# Side-chain replacements in a minibinder for an anti-sigma factor antagonist

The binder covers an exposed strand and a neighbouring helix on its target, an anti-sigma factor antagonist from an Actinomycetota bacterium. This 63-residue minibinder pairs its first strand with the target's strand and lays its own helix against the target's helix. All structures and binding changes here are computed predictions, not laboratory observations.

Target sequence: MPWADDIAIFCQGRAMELDVSSRVGGSGARVNILRCSGNLDLETVDIFTGAALPLLETDGKPLIVDLSGVSFIDSMGLSGLIAALSHAREVELGLDLVVNTERVSRLLSLTGVDVLMPIHESLQGALASN

Starting binder: MSKELIEKIRIYLLEDGSVVMVIKDENGKETTYTFKTVEEFNAFFAENAEEFFDALEEFEEEQ

A model of the two together, with the target as the first chain:
Amino acid sequence: MPWADDIAIFCQGRAMELDVSSRVGGSGARVNILRCSGNLDLETVDIFTGAALPLLETDGKPLIVDLSGVSFIDSMGLSGLIAALSHAREVELGLDLVVNTERVSRLLSLTGVDVLMPIHESLQGALASN
Amino acid sequence: MSKELIEKIRIYLLEDGSVVMVIKDENGKETTYTFKTVEEFNAFFAENAEEFFDALEEFEEEQ
């Protein structure tokens, strides 16, 4: 049974997984979704920003960053989120977060990120607001 | 030839520092790209971003 390619991805382990998709928001306009799974830290922040920035700069659509799959964020990961927000503001686009775990929600509240950008408990809520 | 629509783009950062990108089209066909480093992936993704995002936008209108 030839499973080599799929098994190699499973067996090597993953520092982060990103899913990029597009949906129609509640306003009728298209919104990009960047769903993140894993940890957001020094090892992973560069691939996160490498995906998020082109979505904002090149495509020019609002971005929903779905952190529901993220189990840990450190100060480097937080800096990456803030950099994405700063860039969204520079190009006059919205950036919303989806957070459904208490650990991440508490971190974002303690650091004040919840004042800087909208935080939703579900992707459906984020889509409805866009 | 018609332009193929993209349903989603998945990006895996592996523990060894390599990157695998999988593009799933409207017919469920998956195309896999591999990169030795995040820097190689980021350059490739940024260079081809407009083409990928144009195809991604059109997919949702046909589904």

Each variant makes replacements in the best binder so far, the incumbent, and is compared with it. Replacements are carried forward only when a variant becomes the incumbent.

## Arg10Tyr, Ile11Leu, Tyr12Phe and Ala49Ser

Would these replacements tighten or loosen the grip on the target? Loosen it greatly, the prediction says. On the binder's pairing strand, Leu11 keeps the backbone hydrogen bond to target Leu18 but loses target Ile47, and Phe12 loses target Arg14. On the helix, Ser49 only grazes target Thr58. Thinner packing may explain the result.

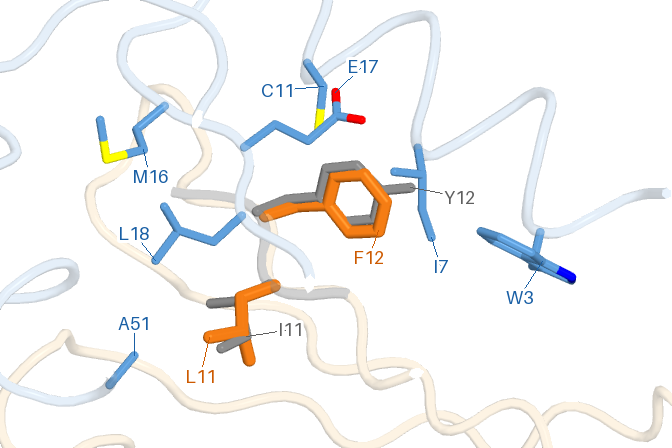
Ile11Leu and Tyr12Phe, with old side chains gray, new ones orange, and target residues including Glu17 and Leu18 blue. Only one of the repeated predictions is pictured each time, with dashes for its possible hydrogen bonds; the text follows the consensus of the predictions, so the two can differ.

## Leu13Tyr and Glu60Tyr

Is binding diminished in this variant? Yes, predicted binding is greatly diminished. Binder Leu13 nestles against target Ala15, Thr44 and Ile47. Tyrosine loses Ala15 and hydrogen-bonds to the backbone of target Glu43, while binder Tyr60 gains target Ser22 and Arg23. These additions do not rescue the design, perhaps because the ring fits position 13 poorly.

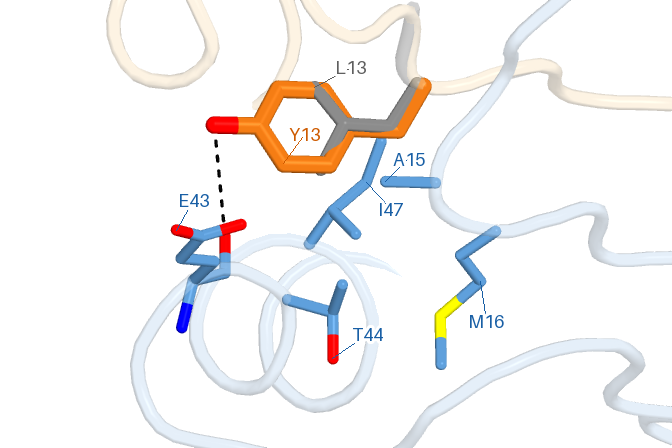
Leu13Tyr beside target Ala15, Glu43, Thr44 and Ile47.

## Leu13Lys, Val38Phe, Asn42Tyr and Glu57Ile

With these replacements, would the binder hold on more firmly? No, it is predicted to hold far less firmly, and no reliable bound arrangement emerges. Binder Leu13 and Val38 both touch target Ile47 in the incumbent, so adding charge and bulk around that nonpolar side chain is a plausible cause.

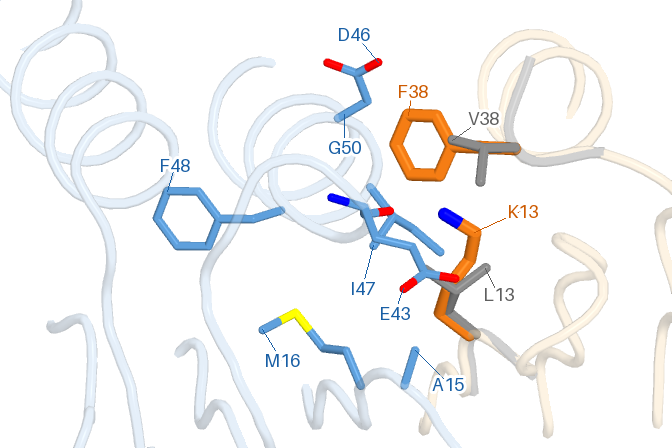
Leu13Lys and Val38Phe laid onto the incumbent's pose, near target Ala15, Asp46 and Ile47.

## Leu13Ala and Glu57Tyr

Does this pair improve binding, or is it a liability? It is a predicted liability. Binder Ala13 keeps the backbone hydrogen bonds and touches target Met16 and Ile47, but no longer packs against Ala15 or Thr44, probably because it is too short. Binder Tyr57 also gives up a hydrogen bond to target Arg30.

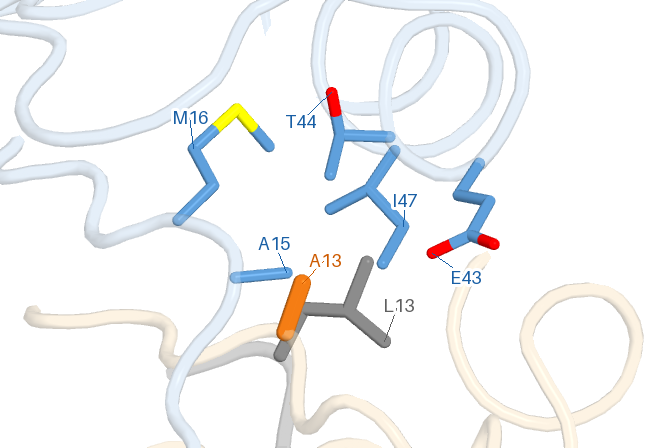
Leu13Ala beside target Ala15, Met16, Thr44 and Ile47.

## Lys8Phe and Glu57Arg

What is the expected effect of Lys8Phe with Glu57Arg on binding? Essentially none. Binder position 8 only skims the target either way. Arg57 rests against target Arg30 in place of a hydrogen bond. Elsewhere, binder Arg10 gains salt bridges to target Glu17 and Asp19 while binder Leu56 loses its packing, changes that may cancel.

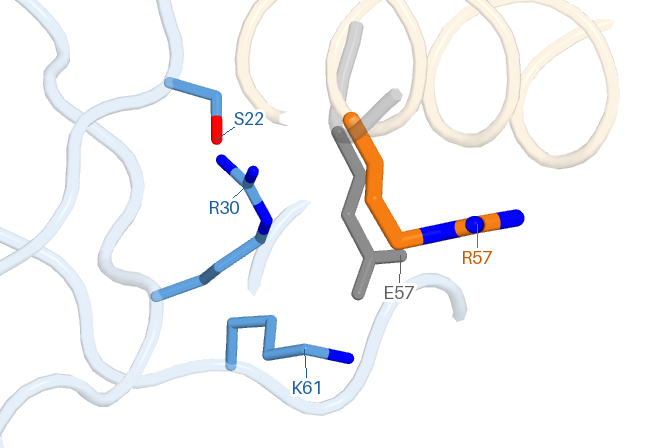
Glu57Arg beside target Ser22, Arg30 and Lys61.

## Glu7Asp, Leu14Ala, Phe53Tyr and Glu60Lys

Would this set tighten or loosen the modelled grip? Loosen it greatly. Binder Phe53 lies across target Pro54, Leu55, Thr58 and Asp59, whereas the more polar tyrosine keeps only Asp59. Binder Ala14 gains target Phe10, and positions 7 and 60 make little contact before or after, so lost helix packing is the likeliest cause.

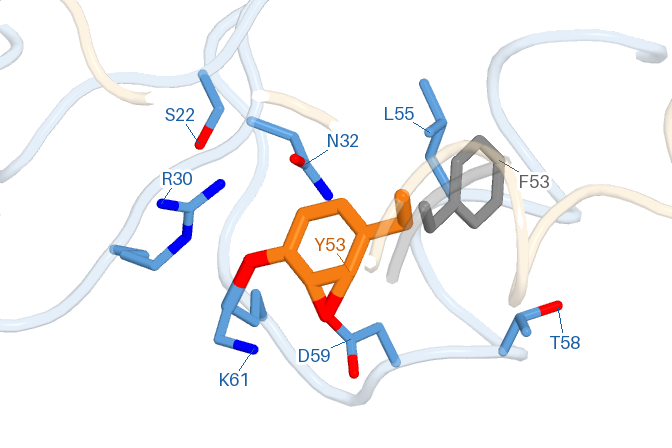
Phe53Tyr beside target Leu55, Thr58 and Asp59.

## Ala46Trp and Phe53Tyr

Is predicted binding diminished when Phe53Tyr comes with Ala46Trp? Yes, it is. Here binder Tyr53 keeps the old packing and hydrogen-bonds to the backbone of target Leu55, and binder Trp46 reaches target Leu53, Pro54 and Glu57. Although binder Leu56 loses target Ser21 and Ser22, the contacts do not readily explain the decline.

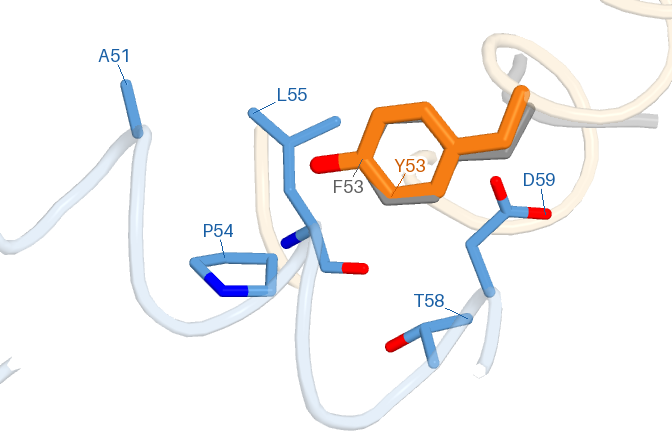
Phe53Tyr beside target Pro54, Leu55, Thr58 and Asp59.

## Arg10Lys and Glu60Asp

Given Arg10Lys and Glu60Asp, would the binder hold on more firmly? Yes, more firmly by prediction, and this variant becomes the incumbent. On the strand, binder Lys10 adds a salt bridge to target Glu17. Near the helix end, where Glu60 has no stable partner, Asp60 meets target Ser22 and Arg23 and forms a salt bridge with Arg30, as binder Glu57 now does too. Both replacements keep their charge, so the benefit may lie in placing it better.

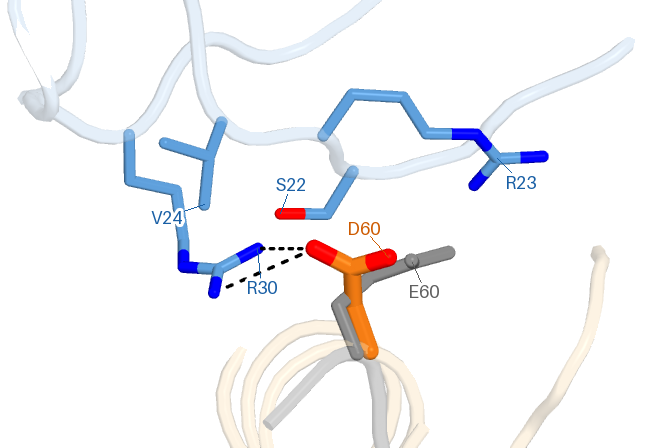
Glu60Asp beside target Ser22, Arg23 and Arg30.

## Lys10Tyr, Asn42His, Phe53His and Glu61Gln

Is this combination an improvement or a liability? A liability for predicted binding. Binder Tyr10 cannot form the salt bridge to target Glu17, and the smaller, more polar His53 keeps target Leu55 but loses Pro54 and Asp59. Binder His42 gains target Gly50 and Pro54, apparently too little compensation, while Gln61 remains peripheral.

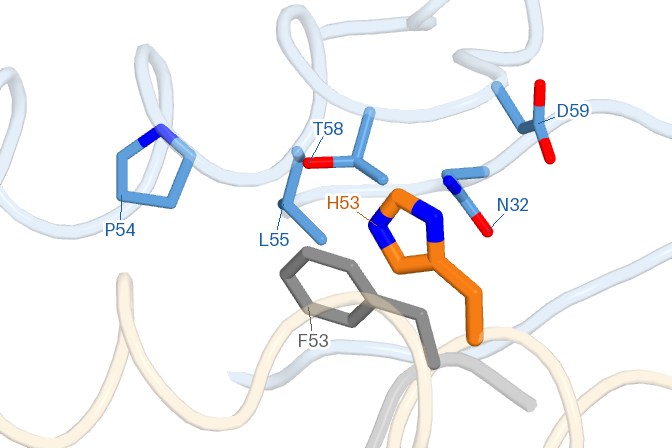
Phe53His beside target Pro54, Leu55 and Asp59.

## Asp16Ala, Thr32Met, Phe45Gln and Glu61Ala

In short, what should these replacements do to binding? They are expected to diminish it greatly, and the binder cannot be placed with confidence. In the incumbent, binder Phe45 covers target Ala51 and binder Asp16 hydrogen-bonds to target Gln12. Losing either could matter, whereas positions 32 and 61 have little contact to lose.

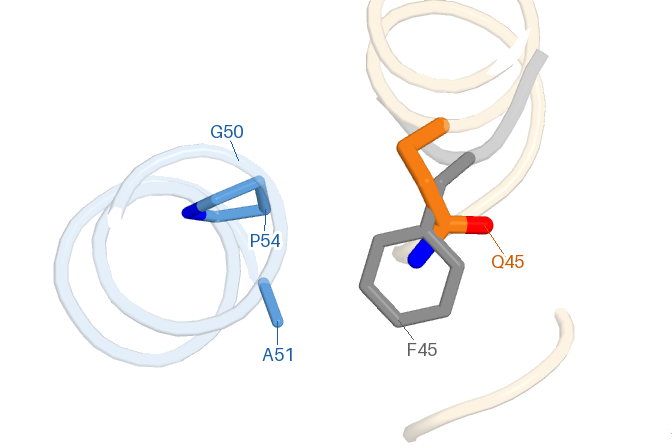
Phe45Gln beside target Gly50, Ala51 and Pro54.

## Tyr12Phe and Ala49Leu

Would this pair tighten or loosen the grip? Loosen it greatly, as computed. Binder Phe12 still touches target Arg14 and Glu17. The larger Leu49 shifts from target Thr58 to Pro54 and Leu55, while binder Phe53 loses Pro54, which suggests crowding. The missing hydroxyl at position 12 could also contribute.

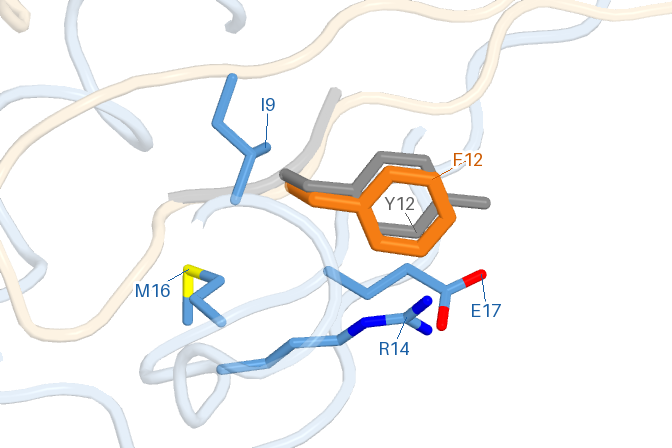
Tyr12Phe beside target Arg14 and Glu17.

## Glu30Val, Phe45Trp, Glu50Ser and Phe53Met

Is binding diminished in this variant? No, it is predicted to be enhanced, and all four replacements pass into the new incumbent. Binder Trp45 extends from target Ala51 to Val20 and Pro54 and hydrogen-bonds to the Ala51 backbone, which a phenylalanine ring cannot do. Flexible Met53 trades target Pro54 for Val20 and Asn32 while keeping Leu55 and Asp59.

Val30, on the binder's third strand, gains target Trp3, and Ser50 makes scant contact. Better filling between the target's strand and helix may explain the gain, though no replacement is tested alone.

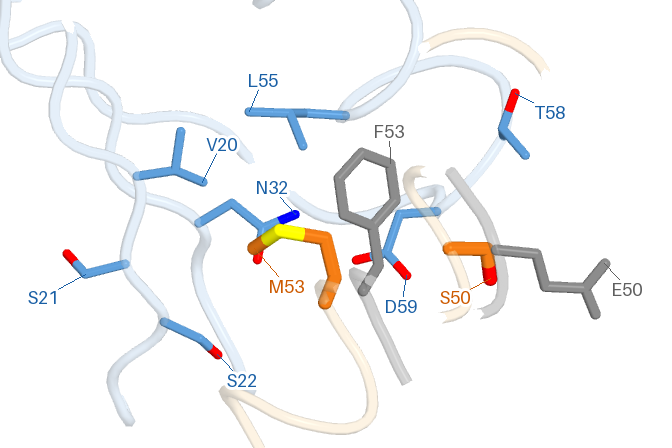
Phe53Met and Glu50Ser near target Val20, Asn32, Leu55 and Asp59.

## Leu13Ile, Lys24Asn, Met53Glu and Glu57Gln

Would a binder carrying these hold on more firmly? No, its modelled hold is weaker. Binder Ile13, branched differently from leucine, loses target Thr44, and binder Asn24 loses target Trp3. Glu53 forms a salt bridge with target Lys61 but leaves Val20 and approaches the target's like-charged Glu57. Neutral Gln57 forfeits salt bridges to target Arg30 and Lys61. Any of these losses could contribute.

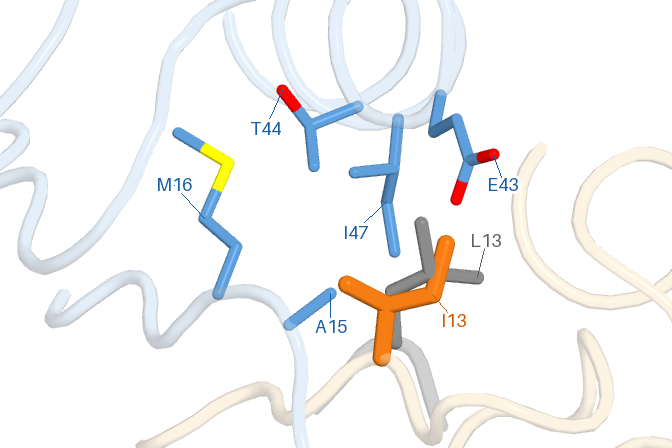
Leu13Ile beside target Ala15, Met16, Thr44 and Ile47.

## Lys10Leu, Phe41Asn, Ala46Pro and Glu57Asp

Do these replacements improve binding, or are they a liability? Neither; they are predicted to be neutral. Binder Leu10 loses salt bridges to target Glu17 and Asp19, but binder Lys8 picks up Asp19, perhaps compensating. Asn41 still touches target Ile47, Pro46 meets target Pro54, and Asp57 keeps the bridge to target Lys61.

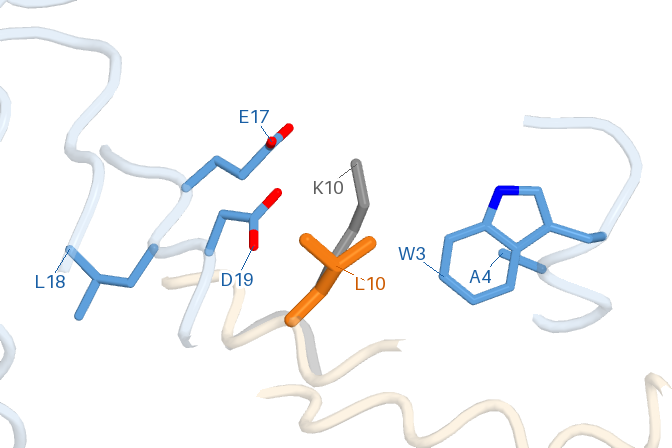
Lys10Leu beside target Trp3, Glu17 and Asp19.

## Lys10Arg, Ser50Glu, Phe59Tyr and Asp60Glu

What effect on binding is expected from this set? Little or none, although it undoes three earlier replacements. Binder Arg10 keeps the salt bridges to target Glu17 and Asp19, and Glu60 the one to target Arg30, so charge may matter more than length in this setting. Binder Glu50 gains target Thr58 but nears like-charged Asp59, and Tyr59 stays off the interface.

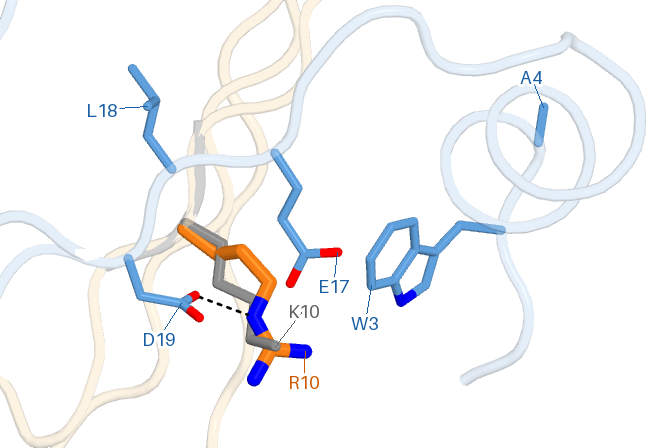
Lys10Arg beside target Glu17 and Asp19.

## Lys10Asn, Ile11Ser, Leu13Trp and Asp60Trp

Would these changes tighten or loosen the predicted grip? Loosen it greatly, leaving no dependable model of the complex. They remove the binder's salt-bridging charges at positions 10 and 60 and put a small polar residue and a very large one where Ile11 and Leu13 meet target Ile47. The damage cannot be apportioned.

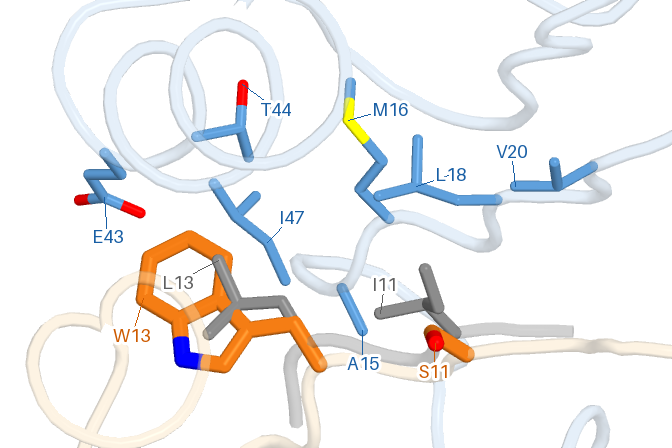
Leu13Trp and Ile11Ser near target Leu18, Thr44 and Ile47.

## Leu13Tyr and Phe41Tyr

Is binding diminished with these two tyrosines? Yes, computed binding is diminished. Binder Tyr41 keeps the contact with target Ile47. Tyr13 again reaches the backbone of target Glu43, but loses both packing and a backbone hydrogen bond with target Ala15, suggesting that the ring disturbs strand pairing.

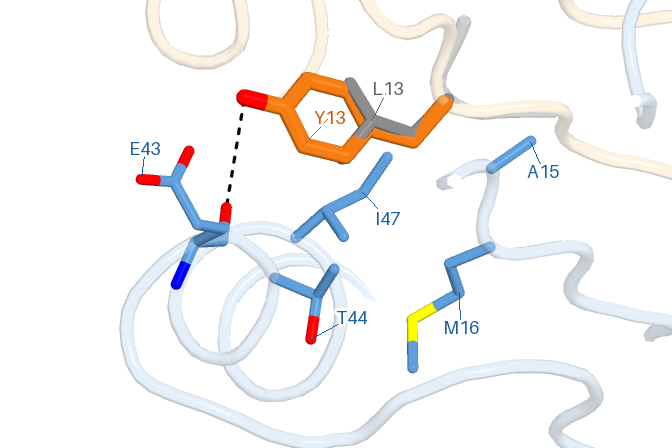
Leu13Tyr beside target Ala15, Met16 and Glu43.

## Glu15Lys, Val38Ala, Ala49Arg and Glu57Leu

Would the binder hold on more firmly with these in place? No, far less firmly, by prediction. Lys15 keeps the binder loop's contacts with target Gly13 and Arg14, but brings a positive charge beside that arginine. Ala38 largely withdraws from target Asp46 and Ile47, and Leu57 loses its salt bridges. Arg49 hydrogen-bonds to target Pro54 and Thr58, yet may crowd binder Met53, which loses target Asn32 and Asp59.

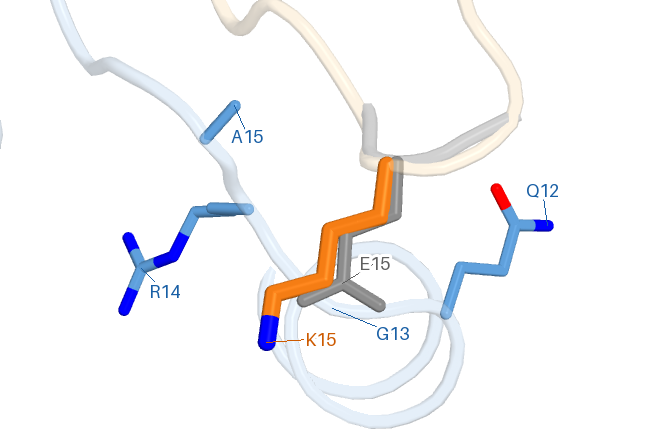
Glu15Lys beside target Gly13 and Arg14.

## What the predictions favor

The best design carries Arg10Lys, Glu30Val, Phe45Trp, Glu50Ser, Phe53Met and Glu60Asp. It is predicted to bind far better than the starting binder, with a confidently modelled interface.

Final binder: MSKELIEKIKIYLLEDGSVVMVIKDENGKVTTYTFKTVEEFNAFWAENASEFMDALEEFDEEQ

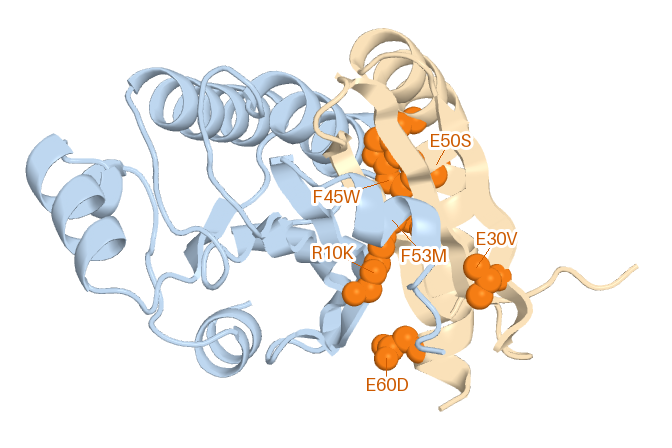
The whole final complex, with the target pale blue, the binder pale orange and side chains that differ from the start as orange spheres.

The predictions favor a binder strand whose positions 9, 11 and 13 pair with the target's backbone between Ala15 and Val20, with nonpolar side chains gathered around target Ile47. Leucine appears to suit position 13: every variant with alanine, isoleucine, lysine, tyrosine or tryptophan there fares worse, though each carries other replacements. With the same caution, the results favor keeping binder Ile11, Tyr12, Val38 and Ala49.

On the binder's helix, they favor large, mostly nonpolar side chains at 45 and 53, with tryptophan and methionine reaching target Val20 in the best design. Around this core they favor complementary charges: a basic residue at 10, or perhaps 8, facing the target's acidic strand, and acidic residues at 57 and 60 near target Arg30 and Lys61. They argue against more polar residues at 53, glutamine at 45 and added bulk at 13 or 49, even where a replacement offers a new hydrogen bond.